The target is thioredoxin, a small redox protein that reduces disulfide bonds in other proteins. The site lies mostly on loops around its active-site cysteines, and the binder is a 118-residue nanobody.

Target sequence: MALEITDANFEETVLKSDKPVLVDFWAAWCGPCRMVGPIIDEVSTEYADRAVVGKMDVDANQEFAAKYGVRNIPTVLVFQNGEVVGRQVGVAPKNAYTEALDALM

Starting nanobody: EVQLVESGGGLVQPGGSLTLSCAASGSIISKNDSAWYRQAPGKKRELVAGILIDGKTVYADSVKGRFTISRDNAKNSVYLQMNSLRAEDTAVYYCAVKDAARGGEIHWGQGTLVTVSS

Co-folded model of the target and the binder:
Amino acid sequence: MALEITDANFEETVLKSDKPVLVDFWAAWCGPCRMVGPIIDEVSTEYADRAVVGKMDVDANQEFAAKYGVRNIPTVLVFQNGEVVGRQVGVAPKNAYTEALDALM
Amino acid sequence: EVQLVESGGGLVQPGGSLTLSCAASGSIISKNDSAWYRQAPGKKRELVAGILIDGKTVYADSVKGRFTISRDNAKNSVYLQMNSLRAEDTAVYYCAVKDAARGGEIHWGQGTLVTVSS
Repeated sequence: MALEITDANFEETVLKSDKPVLVDFWAAWCGPCRMVGPIIDEVSTEYADRAVVGKMDVDANQEFAAKYGVRNIPTVLVFQNGEVVGRQVGVAPKNAYTEALDALM
Repeated sequence: EVQLVESGGGLVQPGGSLTLSCAASGSIISKNDSAWYRQAPGKKRELVAGILIDGKTVYADSVKGRFTISRDNAKNSVYLQMNSLRAEDTAVYYCAVKDAARGGEIHWGQGTLVTVSS
């Protein structure tokens, strides 16, 4: 299952990670987010020892969604060495996420 | 251009009721997920209620059982029925729509003030 990423753990979990990090930004009232969530869980399982894969509820956690300009949900950001290196806006197939991670390995 | 217009705010005593309305031109509300948010002075904006295109609803724990979100597709409008109002419900209430045609961009209204006071 994908990790719960919050404003409290974002710096340690995402920015200071020595692995690539994929973050799914979502909200409870977002219908299409329900399509992306299960895909993110699959990616989390498949990449468990090679990447950090997590989800961030933008209503409960507003600091980093604002910092990275997340104006669309769902949005998936990919981080490497504390920097955004990938951005997927809207619903995408699983291979959009796995290919983005594979390119960083 | 998307314009969301909230109405129905005002001054009400504790225990009272208000109905908020949010209307838009065209079909943006009838075709998309919608939500109500609120922001009290000095606080961050918080989700109050949402209604998805399939009719599913979500509510903040603080309003469950007191507030009801609904949508009228023919009027391209979303509503928030607020009952048993408390002082802590005092806030500016904002309508929001997640525009699927624009990759889930969130459009915001300008807000309507609700004051709950004796």

Numbering runs sequentially along each chain, without an antibody scheme. The nanobody surrounds target Trp29, while the backbone of its CDR3 loop hydrogen-bonds to target Arg71, Asn72 and Ile73. Every structure and change in binding here is computed, not measured. Each design is compared with the best so far, called the reference.

## S34A and E105L

Binder Ser34 grazes target Trp29, and binder Glu105 hardly reaches target Arg71 and Asn72. If only improvements are worth keeping, does S34A with E105L qualify?

It does: predicted binding rises, and this design becomes the reference. Ala34 stays marginal, while Leu105 rests against Arg71 and Asn72. That packing plausibly explains the gain, though neither substitution is tested alone.

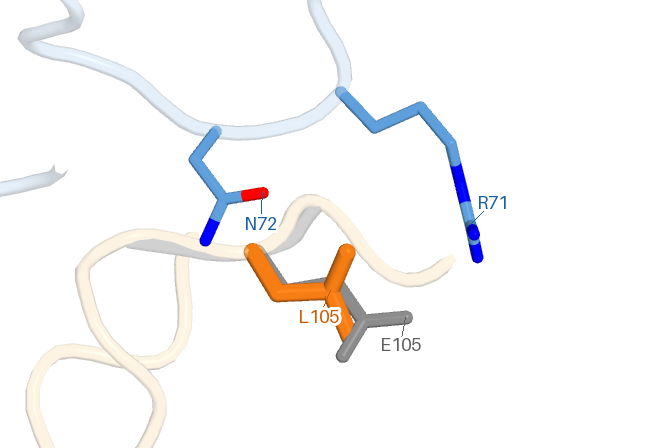
E105L is shown with the old side chain gray, the new one orange, and target Arg71 and Asn72 blue. Only one of the repeated predictions is pictured each time, with dashes for its possible hydrogen bonds; the text counts only contacts that most of the models share.

## D33G, G103R and I106V

Binder Asp33 touches target Trp29 and hydrogen-bonds to the Gly31 backbone. Binder Gly103 bonds to target Asn72, and binder Ile106 contacts target Trp29 and Ile73. Should D33G, G103R and I106V enhance affinity or reduce it?

A large reduction is expected. Arg103 adds contact with target Val89 and Val106 keeps its partners, but Gly33 loses the hydrogen bond and most of its packing, a likely cost.

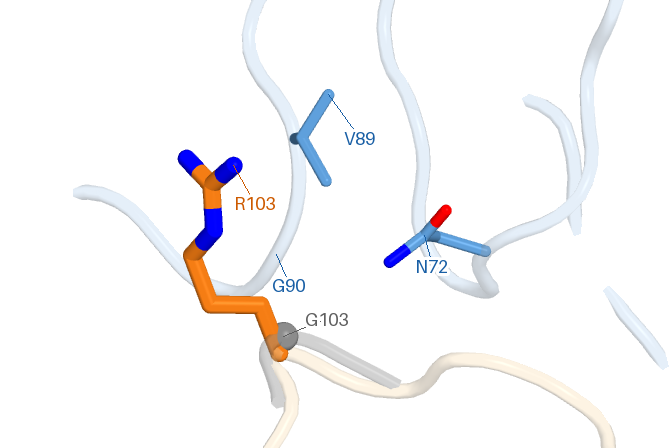
G103R is shown beside target Asn72, Val89 and Gly90.

## K31L and L105E

Binder Lys31 has no lasting target contact, while binder Leu105 lies against target Arg71 and Asn72. What happens with K31L and L105E?

Binding likely goes down. Leu31 finds no partner, and the restored glutamate only skims those residues. Leucine's packing seems more useful here than a negative charge near arginine.

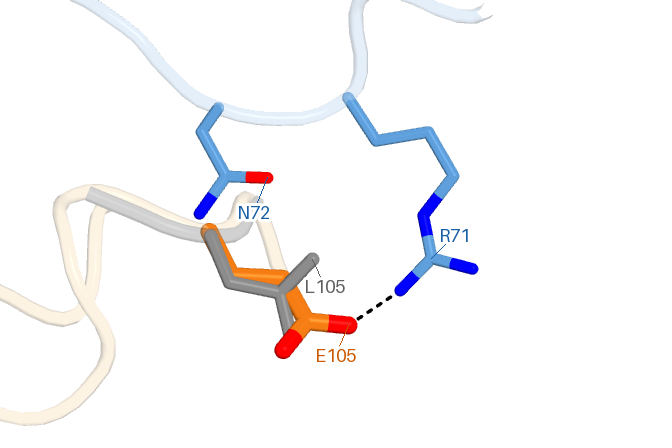
L105E is shown beside target Arg71 and Asn72.

## D33Y and A34W

Binder Asp33 contacts target Trp29 and Gly31, while neighboring Ala34 just brushes the tryptophan. If the reference acquires D33Y and A34W, which way would binding move?

Sharply downward, most likely. No reliable bound structure emerges, so crowding by the large rings is only a guess.

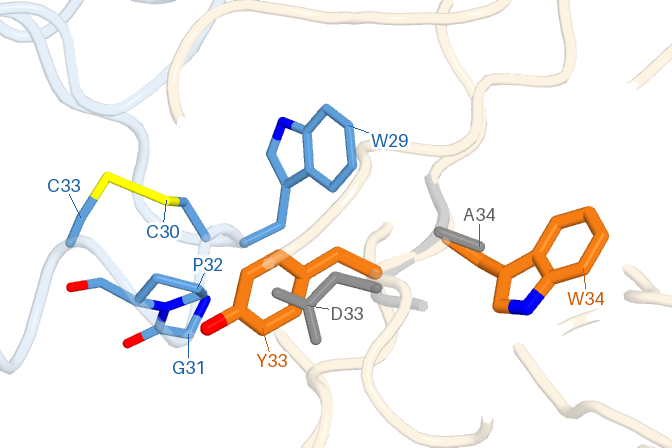
D33Y and A34W are overlaid on the reference pose near target Trp29, Gly31 and Pro32.

## V58W and L105H

Binder Val58 touches target Trp29, and binder Leu105 meets target Arg71 and Asn72. Does V58W with L105H qualify as an improvement?

It doesn't; predicted binding falls steeply, and the nanobody's placement is uncertain. Tryptophan may be too bulky there, and histidine may replace leucine's packing poorly.

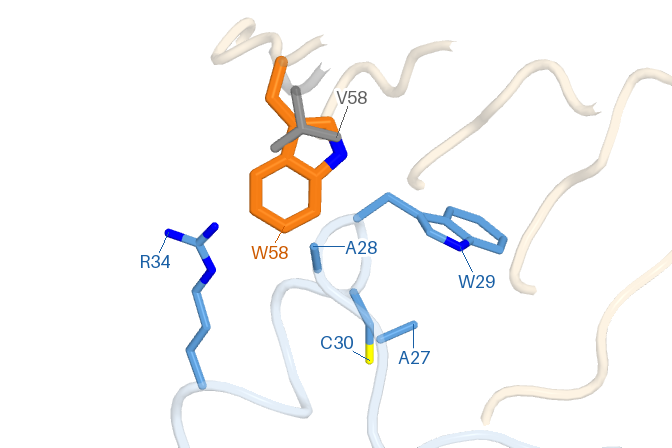
V58W is shown near target Ala28, Trp29 and Arg34.

## L52V and K98F

Binder Leu52 covers target Trp29 and Gly31, while binder Lys98 lies along target Trp29, Cys30, Pro32 and Ile73. Are L52V and K98F expected to enhance or reduce affinity?

They are expected to reduce it greatly, and the new contacts cannot be established. Valine may fall short, or a rigid ring may not fit where flexible lysine does.

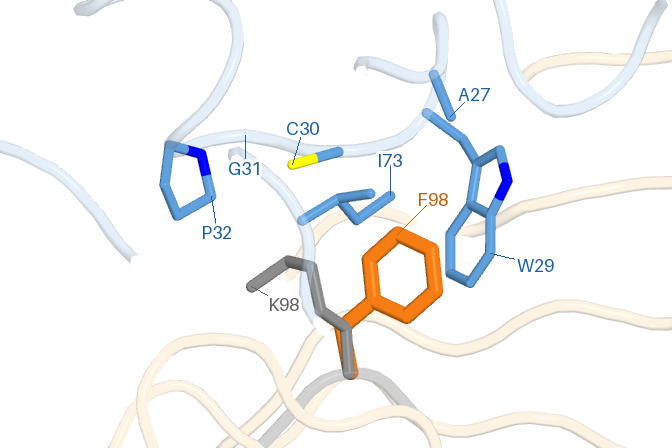
K98F is shown among target Trp29, Cys30, Pro32 and Ile73.

## K56Y and I106Y

Binder Lys56 sits near target Arg34, another positive charge, and binder Ile106 contacts target Trp29 and Ile73. What happens with K56Y and I106Y?

Binding likely drops a long way, although the repulsion is gone. Tyr56 grazes Arg34 and Tyr106 keeps its partners, but binder Lys98 trades contact with target Pro32 for a hydrogen bond to the Trp29 backbone. The larger residue at 106 may disturb its neighbors.

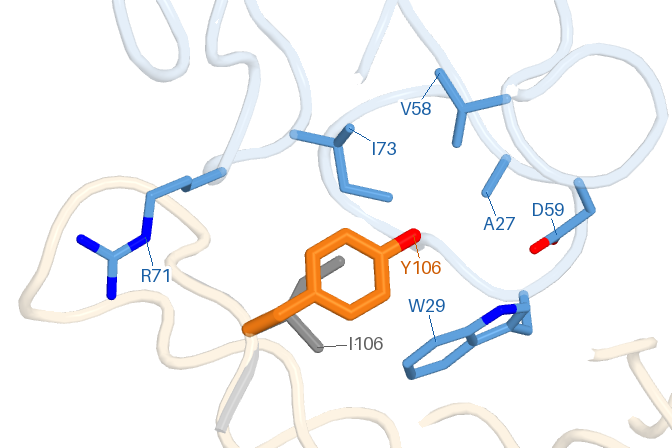
I106Y is shown near target Trp29, Arg71 and Ile73.

## V97W and G104I

Binder Val97 scarcely meets target Trp29, and binder Gly104 pairs backbone to backbone with target Ile73. Where would V97W and G104I move binding?

Far downward, most likely, with no dependable pose. Tryptophan could disrupt the base of CDR3, or branched isoleucine could strain the backbone pairing.

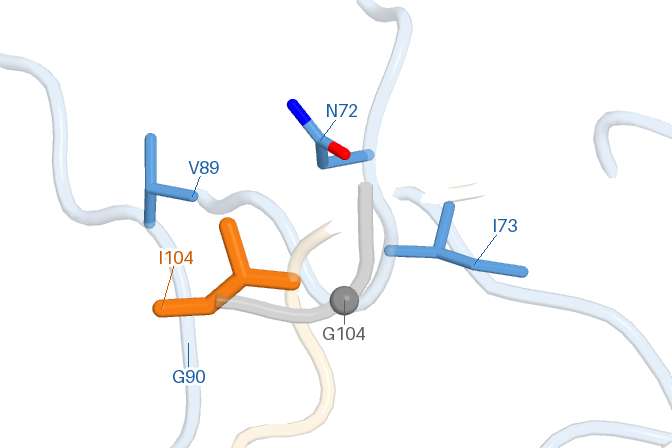
G104I is shown beside target Asn72, Ile73 and Gly90.

## L52M and I106F

Binder Leu52 and Ile106 both flank target Trp29, also touching target Gly31 and Ile73 respectively. On a budget that covers only gains, do L52M and I106F qualify?

They don't; modelled binding goes down. Both positions keep their partners and Met52 reaches target Arg34, but binder Asp54 loses its salt bridge to that arginine, and binder Ala96 loses its packing against Trp29. These indirect losses may outweigh the added contact.

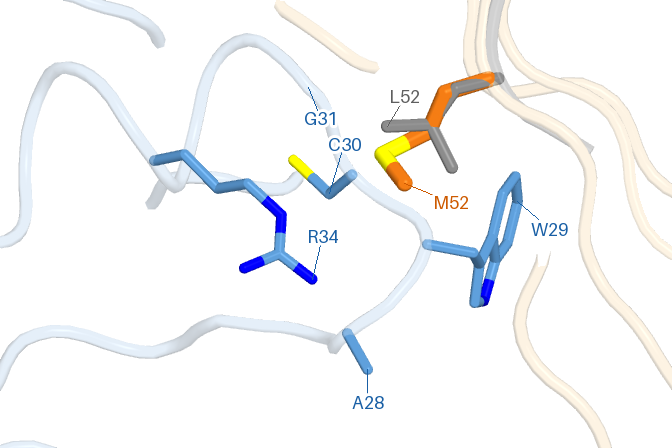
L52M is shown near target Trp29, Gly31 and Arg34.

## D33I, D54E and G104Q

Binder Asp33, Asp54 and Gly104 make polar links to target Gly31, Arg34 and Ile73 respectively. Should D33I, D54E and G104Q raise affinity or lower it?

They are expected to lower it greatly, leaving the pose unresolved. Isoleucine cannot supply aspartate's side-chain hydrogen bond, but any of the three could be responsible.

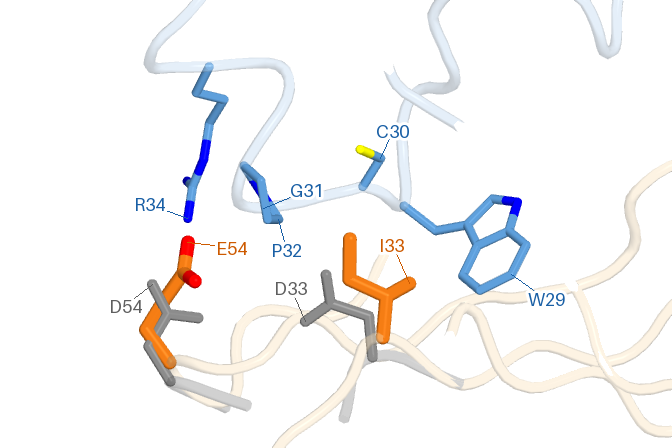
D33I and D54E are overlaid on the reference pose near target Trp29, Gly31 and Arg34.

## A35Y and V97F

Binder Ala35 sits against target Trp29, which binder Val97 only brushes. What becomes of binding with A35Y and V97F?

It likely falls sharply. No trustworthy pose shows why, but tyrosine may occupy space that the target's tryptophan needs.

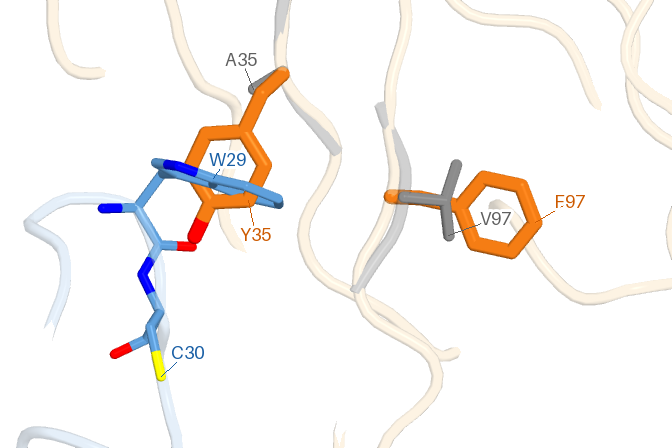
A35Y and V97F are overlaid on the reference pose near target Trp29 and Cys30.

## A35M, V97L and R102A

Binder Ala35 and Val97 border target Trp29, while the backbone of binder Arg102 bonds to target Asn72. Which way would A35M, V97L and R102A take binding?

Steeply downward, most likely, and the bound arrangement is unclear. Even flexible methionine may be too large at 35, although both designs enlarging that position also change 97.

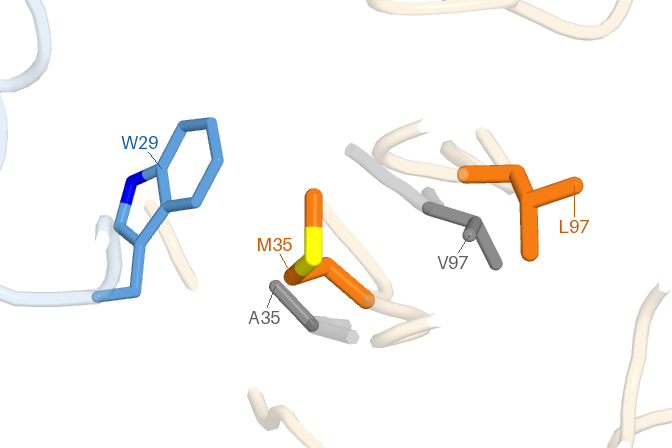
A35M and V97L are shown beside target Trp29.

## R102L and G103L

Binder Arg102 and Gly103 hydrogen-bond to target Asn72 through their backbones. Do R102L and G103L earn a place as an improvement?

They don't; predicted binding is about flat, so the reference stands. The bonds persist, and Leu103 reaches target Val89 without evident net benefit. Working through the backbone may let these positions tolerate different side chains.

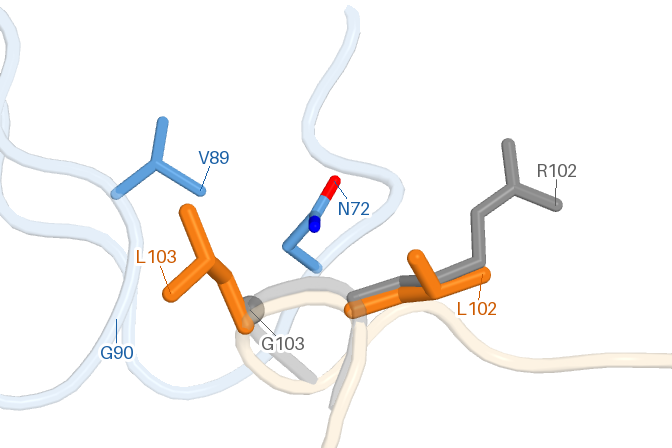
R102L and G103L are shown near target Asn72, Val89 and Gly90.

## K98L and G104F

Binder Lys98 contacts target Trp29, Cys30, Pro32 and Ile73, and binder Gly104 bonds to the Ile73 backbone. Are K98L and G104F expected to strengthen or weaken binding?

They are expected to strengthen it, and both enter the reference. Leu98 keeps lysine's contacts, while Phe104 retains the backbone bond and adds packing against target Pro32 and Gly90. Binder Arg102 loses its bond to target Asn72. Removing a charge from this nonpolar patch could help, as could covering more of it.

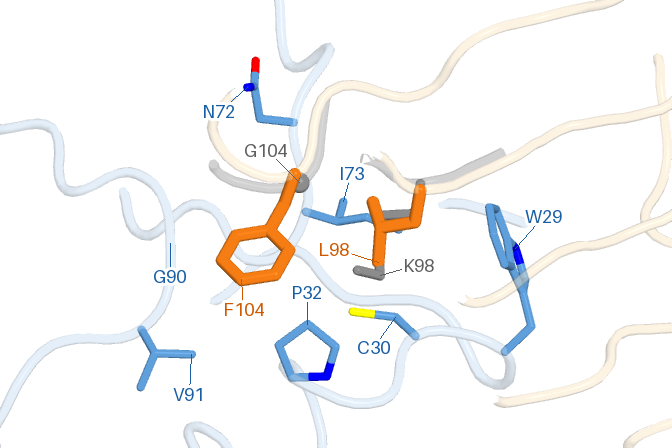
K98L and G104F are shown among target Trp29, Pro32, Ile73 and Gly90.

## A35G and D54W

Binder Ala35 supports target Trp29, and binder Asp54 forms a salt bridge with target Arg34. What happens with A35G and D54W?

Binding likely drops greatly. Gly35 hardly reaches Trp29, and Trp54 gives up the salt bridge for a glancing contact with target Gly31. Either loss could matter.

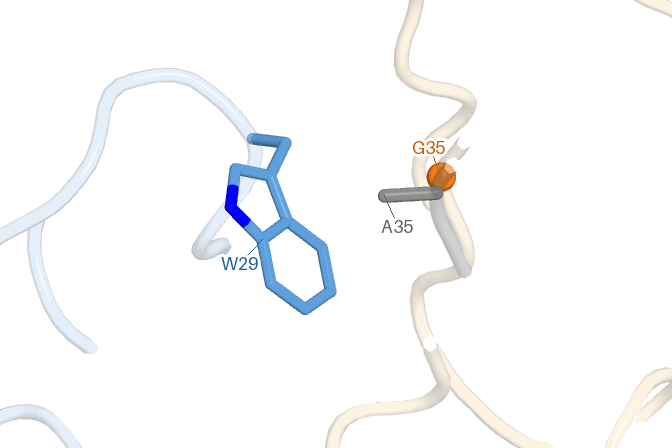
A35G is shown beside target Trp29.

## D99N, A101D and G103N

Binder Asp99 and Ala101 have no persistent target contacts, while binder Gly103 bonds to target Asn72. If the reference acquires D99N, A101D and G103N, where would binding move?

Upward, most likely, and all three are carried forward. Asn103 keeps its bond, touches target Val89 and hydrogen-bonds to that residue's backbone. Binder Arg102 regains its bond to Asn72, while binder Phe104 loses contact with target Gly90. Asn103 offers the simplest explanation, though Asn99 and Asp101, still without steady contacts, may shape the loop.

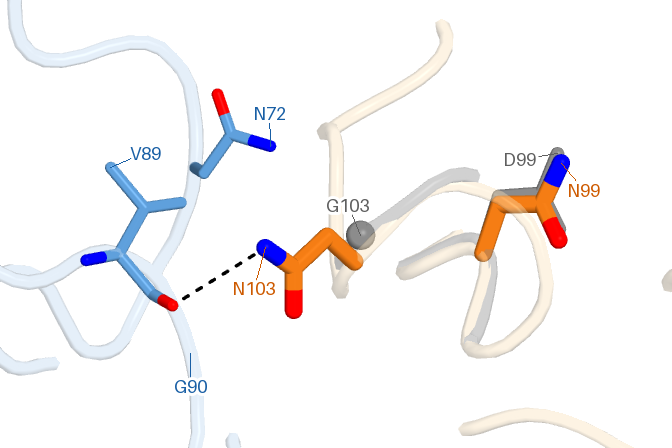
G103N and D99N are shown with target Asn72, Val89 and Gly90.

## F104L and I106L

Binder Phe104 rests on target Pro32, and binder Ile106 on target Trp29 and Ile73. With room only for gains, do F104L and I106L qualify?

They don't; predicted binding falls sharply, with no reliable pose to explain it. Both replacements are hydrophobic, which suggests that shape matters too.

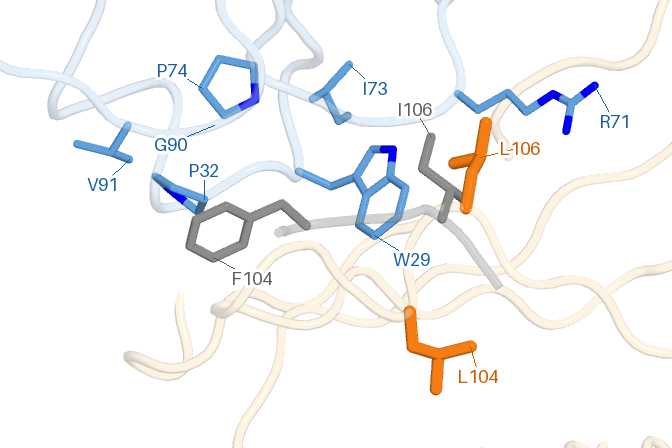
F104L and I106L are overlaid on the reference pose near target Trp29, Pro32 and Ile73.

## D54P, N103R and F104Q

Binder Asp54, Asn103 and Phe104 engage target Arg34, Val89 and Pro32 respectively. Should D54P, N103R and F104Q enhance affinity or reduce it?

A large reduction is expected, and the pose is uncertain. Losing the acid, the small amide or the aromatic ring could each contribute.

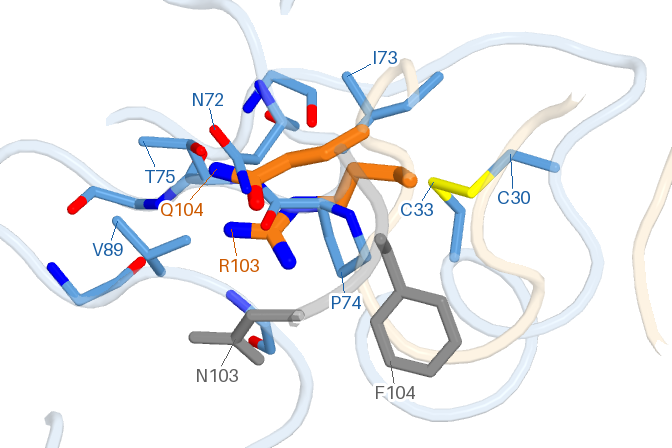
F104Q and N103R are overlaid on the reference pose near target Asn72, Ile73 and Val89.

## What the target wants

The best design carries S34A, K98L, D99N, A101D, G103N, G104F and E105L, and is predicted to bind far better than the start.

Final nanobody: EVQLVESGGGLVQPGGSLTLSCAASGSIISKNDAAWYRQAPGKKRELVAGILIDGKTVYADSVKGRFTISRDNAKNSVYLQMNSLRAEDTAVYYCAVLNADRNFLIHWGQGTLVTVSS

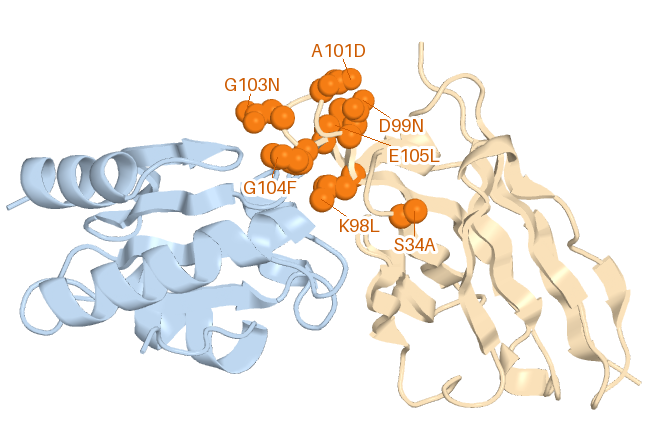
The final complex shows thioredoxin in pale blue and the nanobody in pale orange, with side chains that differ from the start as orange spheres.

The predictions favor a snug pocket for target Trp29, lined by binder Asp33, Ala35, Tyr37, Leu47, Leu52, Val58, Ala96, Leu98 and Ile106. Around it, binder Asp33, Tyr37 and Asp54 make polar links to target Gly31, Asp59 and Arg34 respectively.

Along CDR3, they favor keeping the backbone bonds to target Arg71 through Ile73, with a hydrogen-bonding amide at 103 for target Val89, an aromatic ring at 104 for target Pro32, and leucine at 105 for target Arg71 and Asn72.

They disfavor designs that resize binder Ala35, replace Asp33, Asp54 or Ile106, or crowd large rings around the target's tryptophan. Because the substitutions come in groups, each single-position preference remains an inference.